A minibinder against a bacterial calcineurin-like phosphoesterase

The surface this binder covers, on a bacterial calcineurin-like phosphoesterase domain-containing protein, centres on a helix that is positively charged at one end and hydrophobic at the other. Beside it lies a patch offering a tryptophan and an arginine. All structures and outcomes here are computed, not measured.

Target sequence: MRTLAIGDIHGSLAALETLASALCIKKDDTLVMLGDYVDRGPDSRGVVEYLLALRGRANLVTLLGNHEIAMMDSRRDRKMLAQWLALFGGEATLASYGVPALGEVPSAHWEFFKSCRAYYETDTDFFVHAGAAPDLPLDRQPADMLFWKRFENPAPHCSGKRMICGHTIQSGGVPRDLGHAVCLDTAAYDGDGWLTCLDTRANRYWQANNRRELREGMLGRG

Starting binder, 65 residues: MSSVLYIPIEFDAEDLTVKQLRVVVALYEEDVEEYEEEGNPDYDMIEKIFEEYSKALEEKEEEEQ

The predicted pose of the binder on its target:
Amino acid sequence: MRTLAIGDIHGSLAALETLASALCIKKDDTLVMLGDYVDRGPDSRGVVEYLLALRGRANLVTLLGNHEIAMMDSRRDRKMLAQWLALFGGEATLASYGVPALGEVPSAHWEFFKSCRAYYETDTDFFVHAGAAPDLPLDRQPADMLFWKRFENPAPHCSGKRMICGHTIQSGGVPRDLGHAVCLDTAAYDGDGWLTCLDTRANRYWQANNRRELREGMLGRG
Amino acid sequence: MSSVLYIPIEFDAEDLTVKQLRVVVALYEEDVEEYEEEGNPDYDMIEKIFEEYSKALEEKEEEEQ
């Protein structure tokens, strides 16, 4: 039984399919998806469909990312809609659905976004999209920490558990490991980027890109 | 937090295109006017952000001419 964490996907369906196939995902595996499934990349709709299908094939945990929040808020806030389209990469999301507006996105996909969690916790790790205030328990974390805080040398959390997160693109294209915190956002949507999957117990990671290339590494090697 | 206040948290002005900066500047211009009229305590902060992004827009428009 493995606990695997996958960083920001951003519509990178080819990369996601390549990772899932290479890892030979099993029914007793736990997959923790760190949020940011939509925007920027070529196939946001396809990523959401793939994740919905994956629920029957493994223990799937899906966290909410700031891009899902922005997309949901864009239904009710014209200023957020303008930002989502112009800045967050939301035009690519609409294009992947083949629709002119958010009202045409399937209700099952809205229910998927609403079902996403703020955090997930194991005996040794906790998982958030962006970050956590080090002196607050996870159920007391403010939204700006959980969904928006950049990965800027965070302090160890009072739980003593390792933080596993995404959100902040890591230069150099490999996960950033501080020992007490690991960031997995390696810019999967970018032409030179990678989607990262970490085996949290083995401290081993795999990366795939949208050209279906695969590589791997170990945490702690800089 | 107002939806426009996420922009400086999430995006650096130097990384935005002219098209994106025009959207950002327009959104902040609305908020600056509203905050000033209301006497909103965040007016100084919003005005500084507006000035930063407006300056970035002006510079990039000159580069693209």

The binder's first helix touches the target helix at Met80, Gln83 and Leu87 and reaches across to Trp148 and Arg150. The following loop covers target Leu87 and Phe88, and the second helix runs back toward target Arg78 and Lys79. Each round alters the baseline, meaning the best design so far.

Round 1 changes Glu30 to Trp in the second helix, where the glutamate forms a salt bridge with target Arg78. Once tryptophan is introduced, the predicted interaction weakens. The ring rests against target Arg78 and Lys79, which apparently does not make up for the lost charge pair.

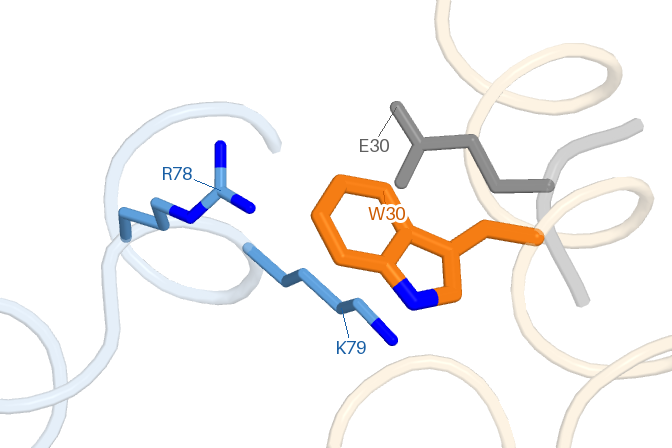
Glu30 to Trp, with the old side chain gray, the new one orange, and target Arg78 and Lys79 blue. Dashes in these pictures mark polar contacts in a single prediction; the discussion ignores those that don't recur across predictions.

Round 2 changes Phe11 to Met, replacing the loop's ring against target Leu87 and Phe88. This binder is expected to bind less avidly than the baseline. Methionine only grazes Leu87, suggesting that a flexible chain cannot cover the patch as a broad ring does.

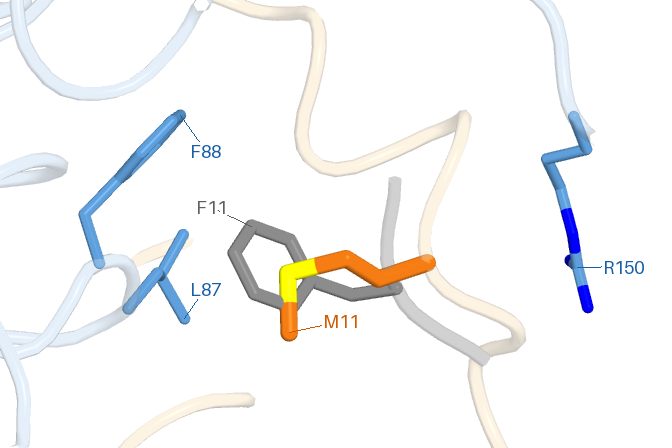
Phe11 to Met, with target Leu87, Phe88 and Arg150.

Round 3 replaces the same ring, changing Phe11 to Asn. The target is predicted to be bound worse than by the baseline. Asparagine just brushes target Leu87 and Arg150, and is probably too small and polar for this hydrophobic spot.

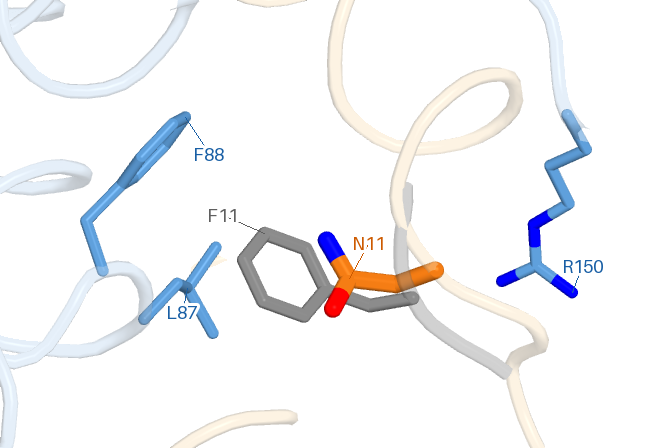
Phe11 to Asn, with target Leu87, Phe88 and Arg150.

Round 4 changes Gln20 to Tyr in the second helix. The glutamine hydrogen-bonds to the backbone of target Ala86 and leans on Leu87. The modelled hold on the target becomes far looser. The variant cannot be placed reliably, but a bulky ring plausibly cannot reproduce the amide's bond.

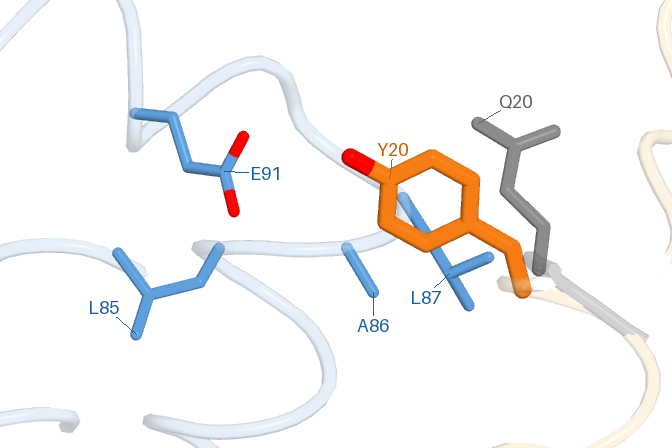
Gln20 to Tyr, laid onto the earlier design's pose, with target Leu85, Ala86, Leu87 and Glu91.

Round 5 changes Glu10 to Pro in the first helix. The glutamate hydrogen-bonds to target Asn66, lies against Trp148 and makes a backbone hydrogen bond to Arg150. With proline in place, the computed interaction weakens. The Trp148 and Arg150 contacts survive, but the Asn66 bond goes, as do a hydrogen bond from binder Ser3 to target Gln83 and the contact of binder Ile7 with target Leu87. Proline may distort the helix.

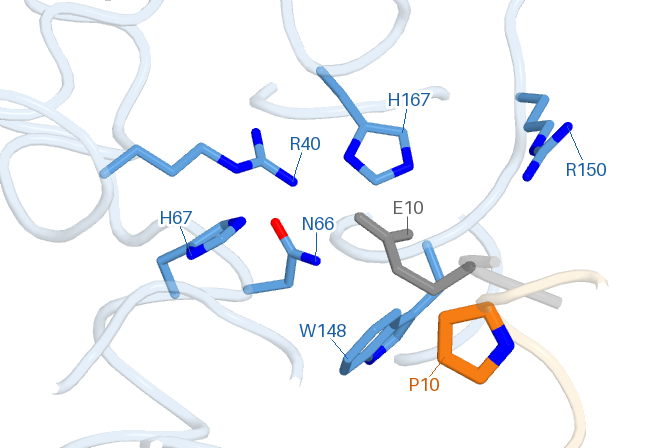
Glu10 to Pro, with target Arg40, Asn66, His67, Trp148, Arg150 and His167.

Round 6 changes Gln20 to Leu, at the contact with target Ala86 and Leu87. This binder is predicted to bind far less avidly than the baseline. No dependable bound arrangement emerges. Leucine is similar in size, so the missing side-chain hydrogen bond is a likely cause.

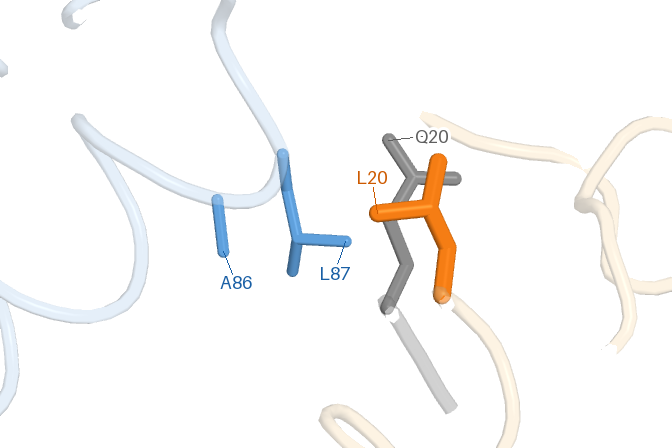
Gln20 to Leu, with target Ala86 and Leu87.

Round 7 changes Leu16 to Ile, where the loop rests on target Leu87. The target is expected to be bound far worse than by the baseline. The complex is too uncertain for contacts to explain this, though branching nearer the backbone may disturb the loop.

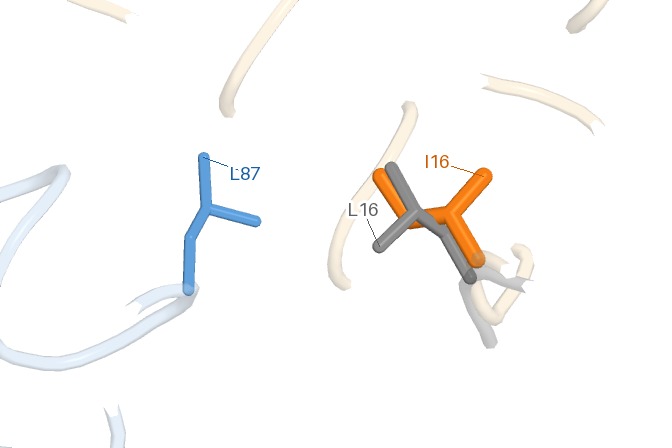
Leu16 to Ile, with target Leu87.

Round 8 changes Phe11 to Ile, over target Leu87 and Phe88. The predicted hold is far looser. The binder finds no convincing position, and it seems that hydrophobicity cannot stand in for the ring's shape and reach.

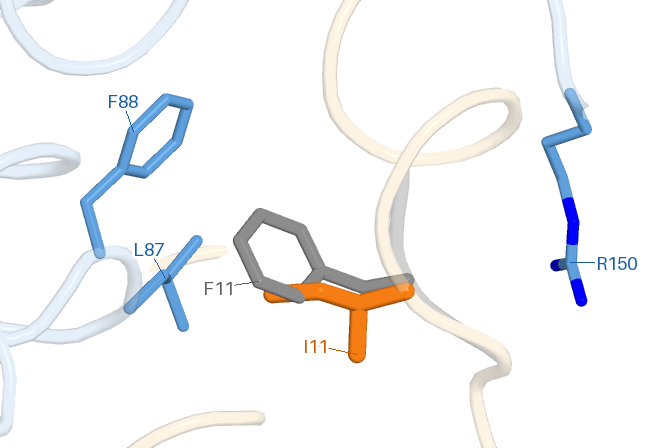
Phe11 to Ile, with target Leu87, Phe88 and Arg150.

Round 9 changes Ile7 to Phe, where the first helix presses on target Gln83 and Leu87. Once the ring is introduced, the modelled interaction weakens. It touches the same residues, but binder Ser3 loses its hydrogen bonds to target Gln83, perhaps because the added bulk shifts the helix.

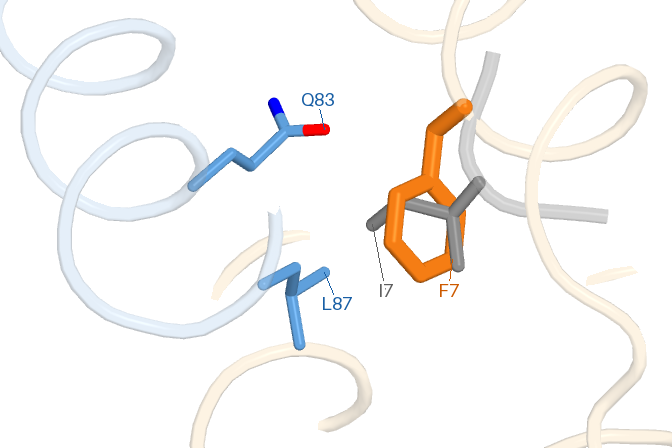
Ile7 to Phe, with target Gln83 and Leu87.

Round 10 changes Glu30 to Ala, at the salt bridge with target Arg78. This binder is expected to bind less avidly than the baseline. Alanine makes no lasting contact, and binder Glu10 loses its bond to target Asn66. Together with round 1, this suggests that the negative charge matters.

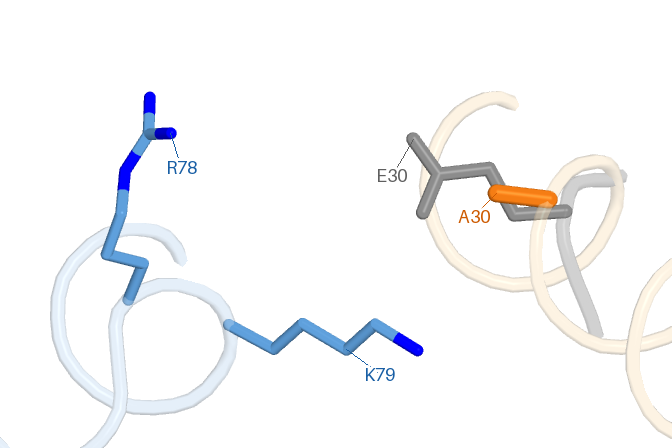
Glu30 to Ala, with target Arg78 and Lys79.

Round 11 changes Ser3 to His in the first helix. The serine touches target Met80 and hydrogen-bonds to Gln83 through both backbone and side chain. The target is predicted to be bound about as well as by the baseline, so serine stays. Histidine lies against target Lys79, Met80 and Gln83, and this wider packing may offset the lost bonds.

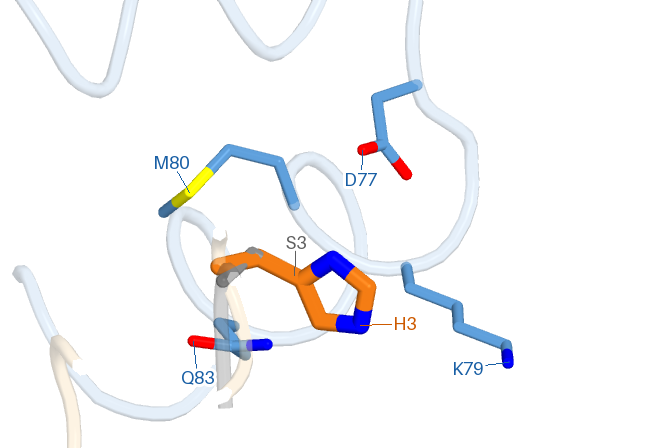
Ser3 to His, with target Asp77, Lys79, Met80 and Gln83.

Round 12 changes Ile9 to Met in the first helix, where isoleucine contributes only a backbone hydrogen bond to target Arg150. The computed hold is far tighter, and this becomes the baseline. Methionine keeps that bond and settles against target Asp144 and Trp148, while binder Ser3 gains a hydrogen bond to target Asp77. The longer, unbranched chain probably reaches surface that isoleucine cannot.

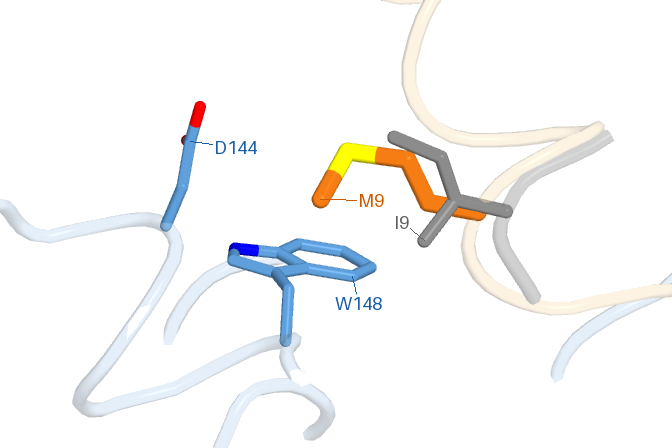
Ile9 to Met, with target Asp144 and Trp148.

Round 13 changes Ser2 to Pro, just before the first helix, where serine has no stable target contact. With proline in place, the predicted interaction weakens. Proline has no such contact either, so the contacts leave this unexplained.

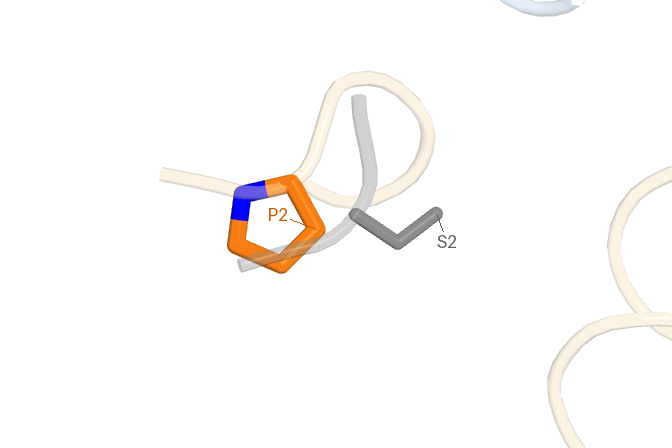
Ser2 to Pro, with no target residue close enough to draw.

Round 14 changes Val4 to Thr, at a first-helix position that only grazes target Gln83. This binder is expected to bind more avidly than the baseline, and Thr4 is carried forward with Met9. Threonine lightly touches target Lys79 and Gln83, which explains little, though a hydroxyl may suit this polar rim.

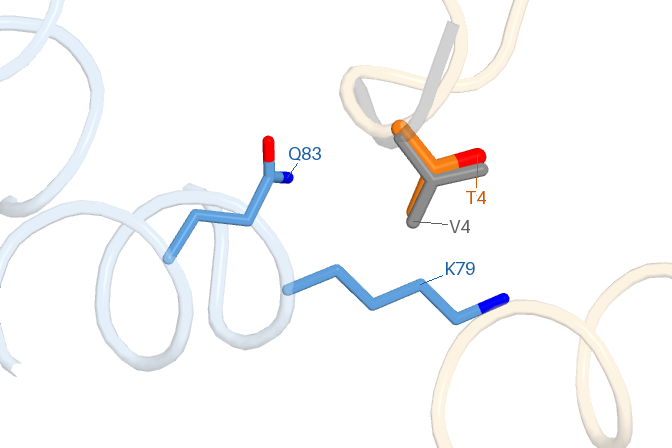
Val4 to Thr, with target Lys79 and Gln83.

Round 15 changes Asn40 to Ser, in a binder loop away from the interface. The target is predicted to be bound about as well as before, and the baseline stands. Neither residue engages the target, which probably accounts for the indifference.

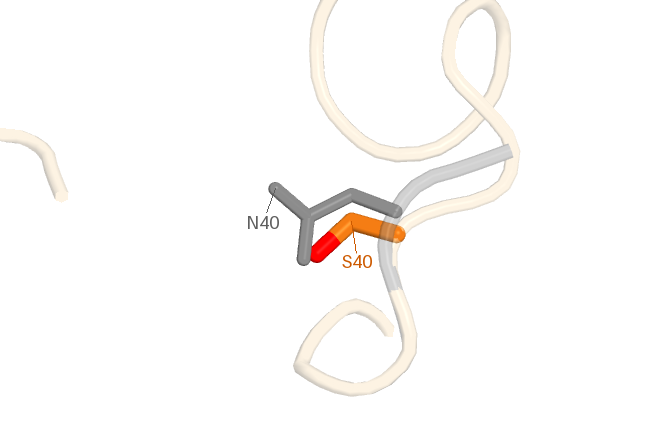
Asn40 to Ser, with no target residue close enough to draw.

Round 16 changes Met9 to Tyr, where methionine lies against target Asp144 and Trp148. The modelled hold is looser. Tyrosine makes a backbone hydrogen bond to target Arg150 but loses the packing, presumably because a rigid ring cannot follow methionine's path.

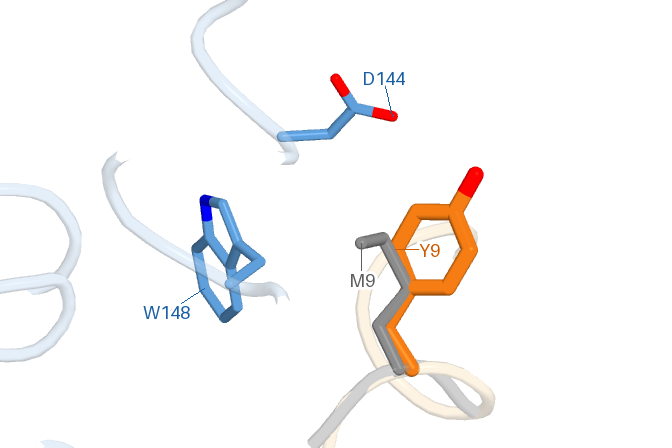
Met9 to Tyr, with target Asp144 and Trp148.

Round 17 changes Gln20 to Asn, shortening the side chain that bonds to the backbone of target Ala86. Once asparagine is introduced, the computed interaction weakens. It merely skims target Ala86 and Leu87, suggesting that the amide needs glutamine's length to make the bond.

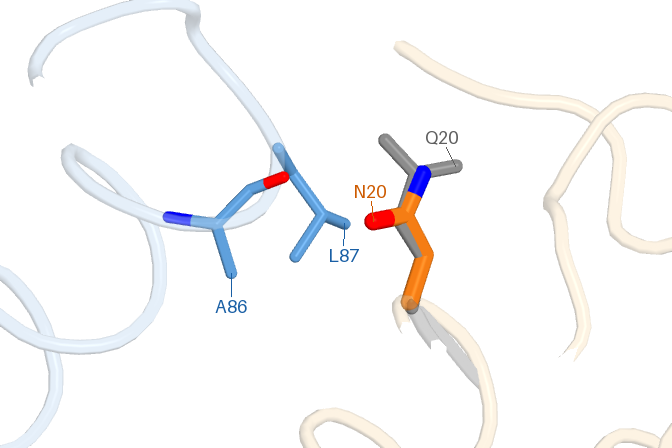
Gln20 to Asn, with target Ala86 and Leu87.

The best design carries Ile9 to Met and Val4 to Thr. It is predicted to bind far better than the start, with a confidently modelled interface.

Final binder: MSSTLYIPMEFDAEDLTVKQLRVVVALYEEDVEEYEEEGNPDYDMIEKIFEEYSKALEEKEEEEQ

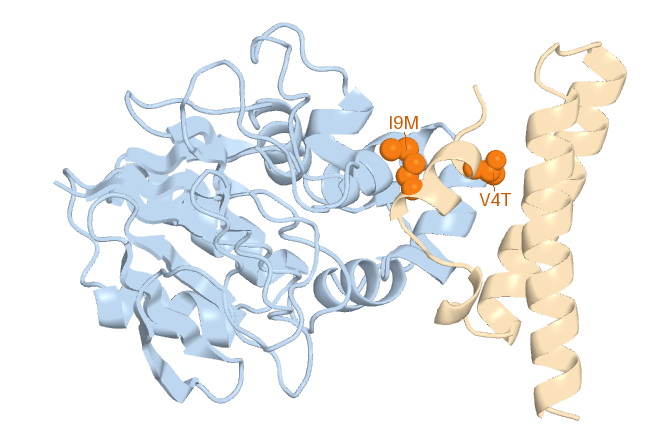
The whole final complex, with the target pale blue, the binder pale orange and the side chains that differ from the start as orange spheres.

The predictions favor a binder that fits closely around target Ala86, Leu87 and Phe88, with an aromatic Phe11, a compact Ile7, leucine at position 16 and the long amide of Gln20. At the neighboring patch, they favor a flexible Met9 against target Asp144 and Trp148, and Glu10, which in the final model bonds to target Asn66 and pairs with Arg40. Acidic side chains suit the target's positive charges: binder Glu30 meets Arg78, while the untested Asp12 meets Arg150, and the untested Asp31 and Glu34 meet Lys79. At the rim, threonine is preferred to valine at binder position 4.

The predictions most strongly disfavor replacing binder Phe11, Leu16 or Gln20, where even similar side chains fare worse. They also argue against proline at positions 2 and 10, aromatic bulk at 7 and 9, and removing the charge at 30.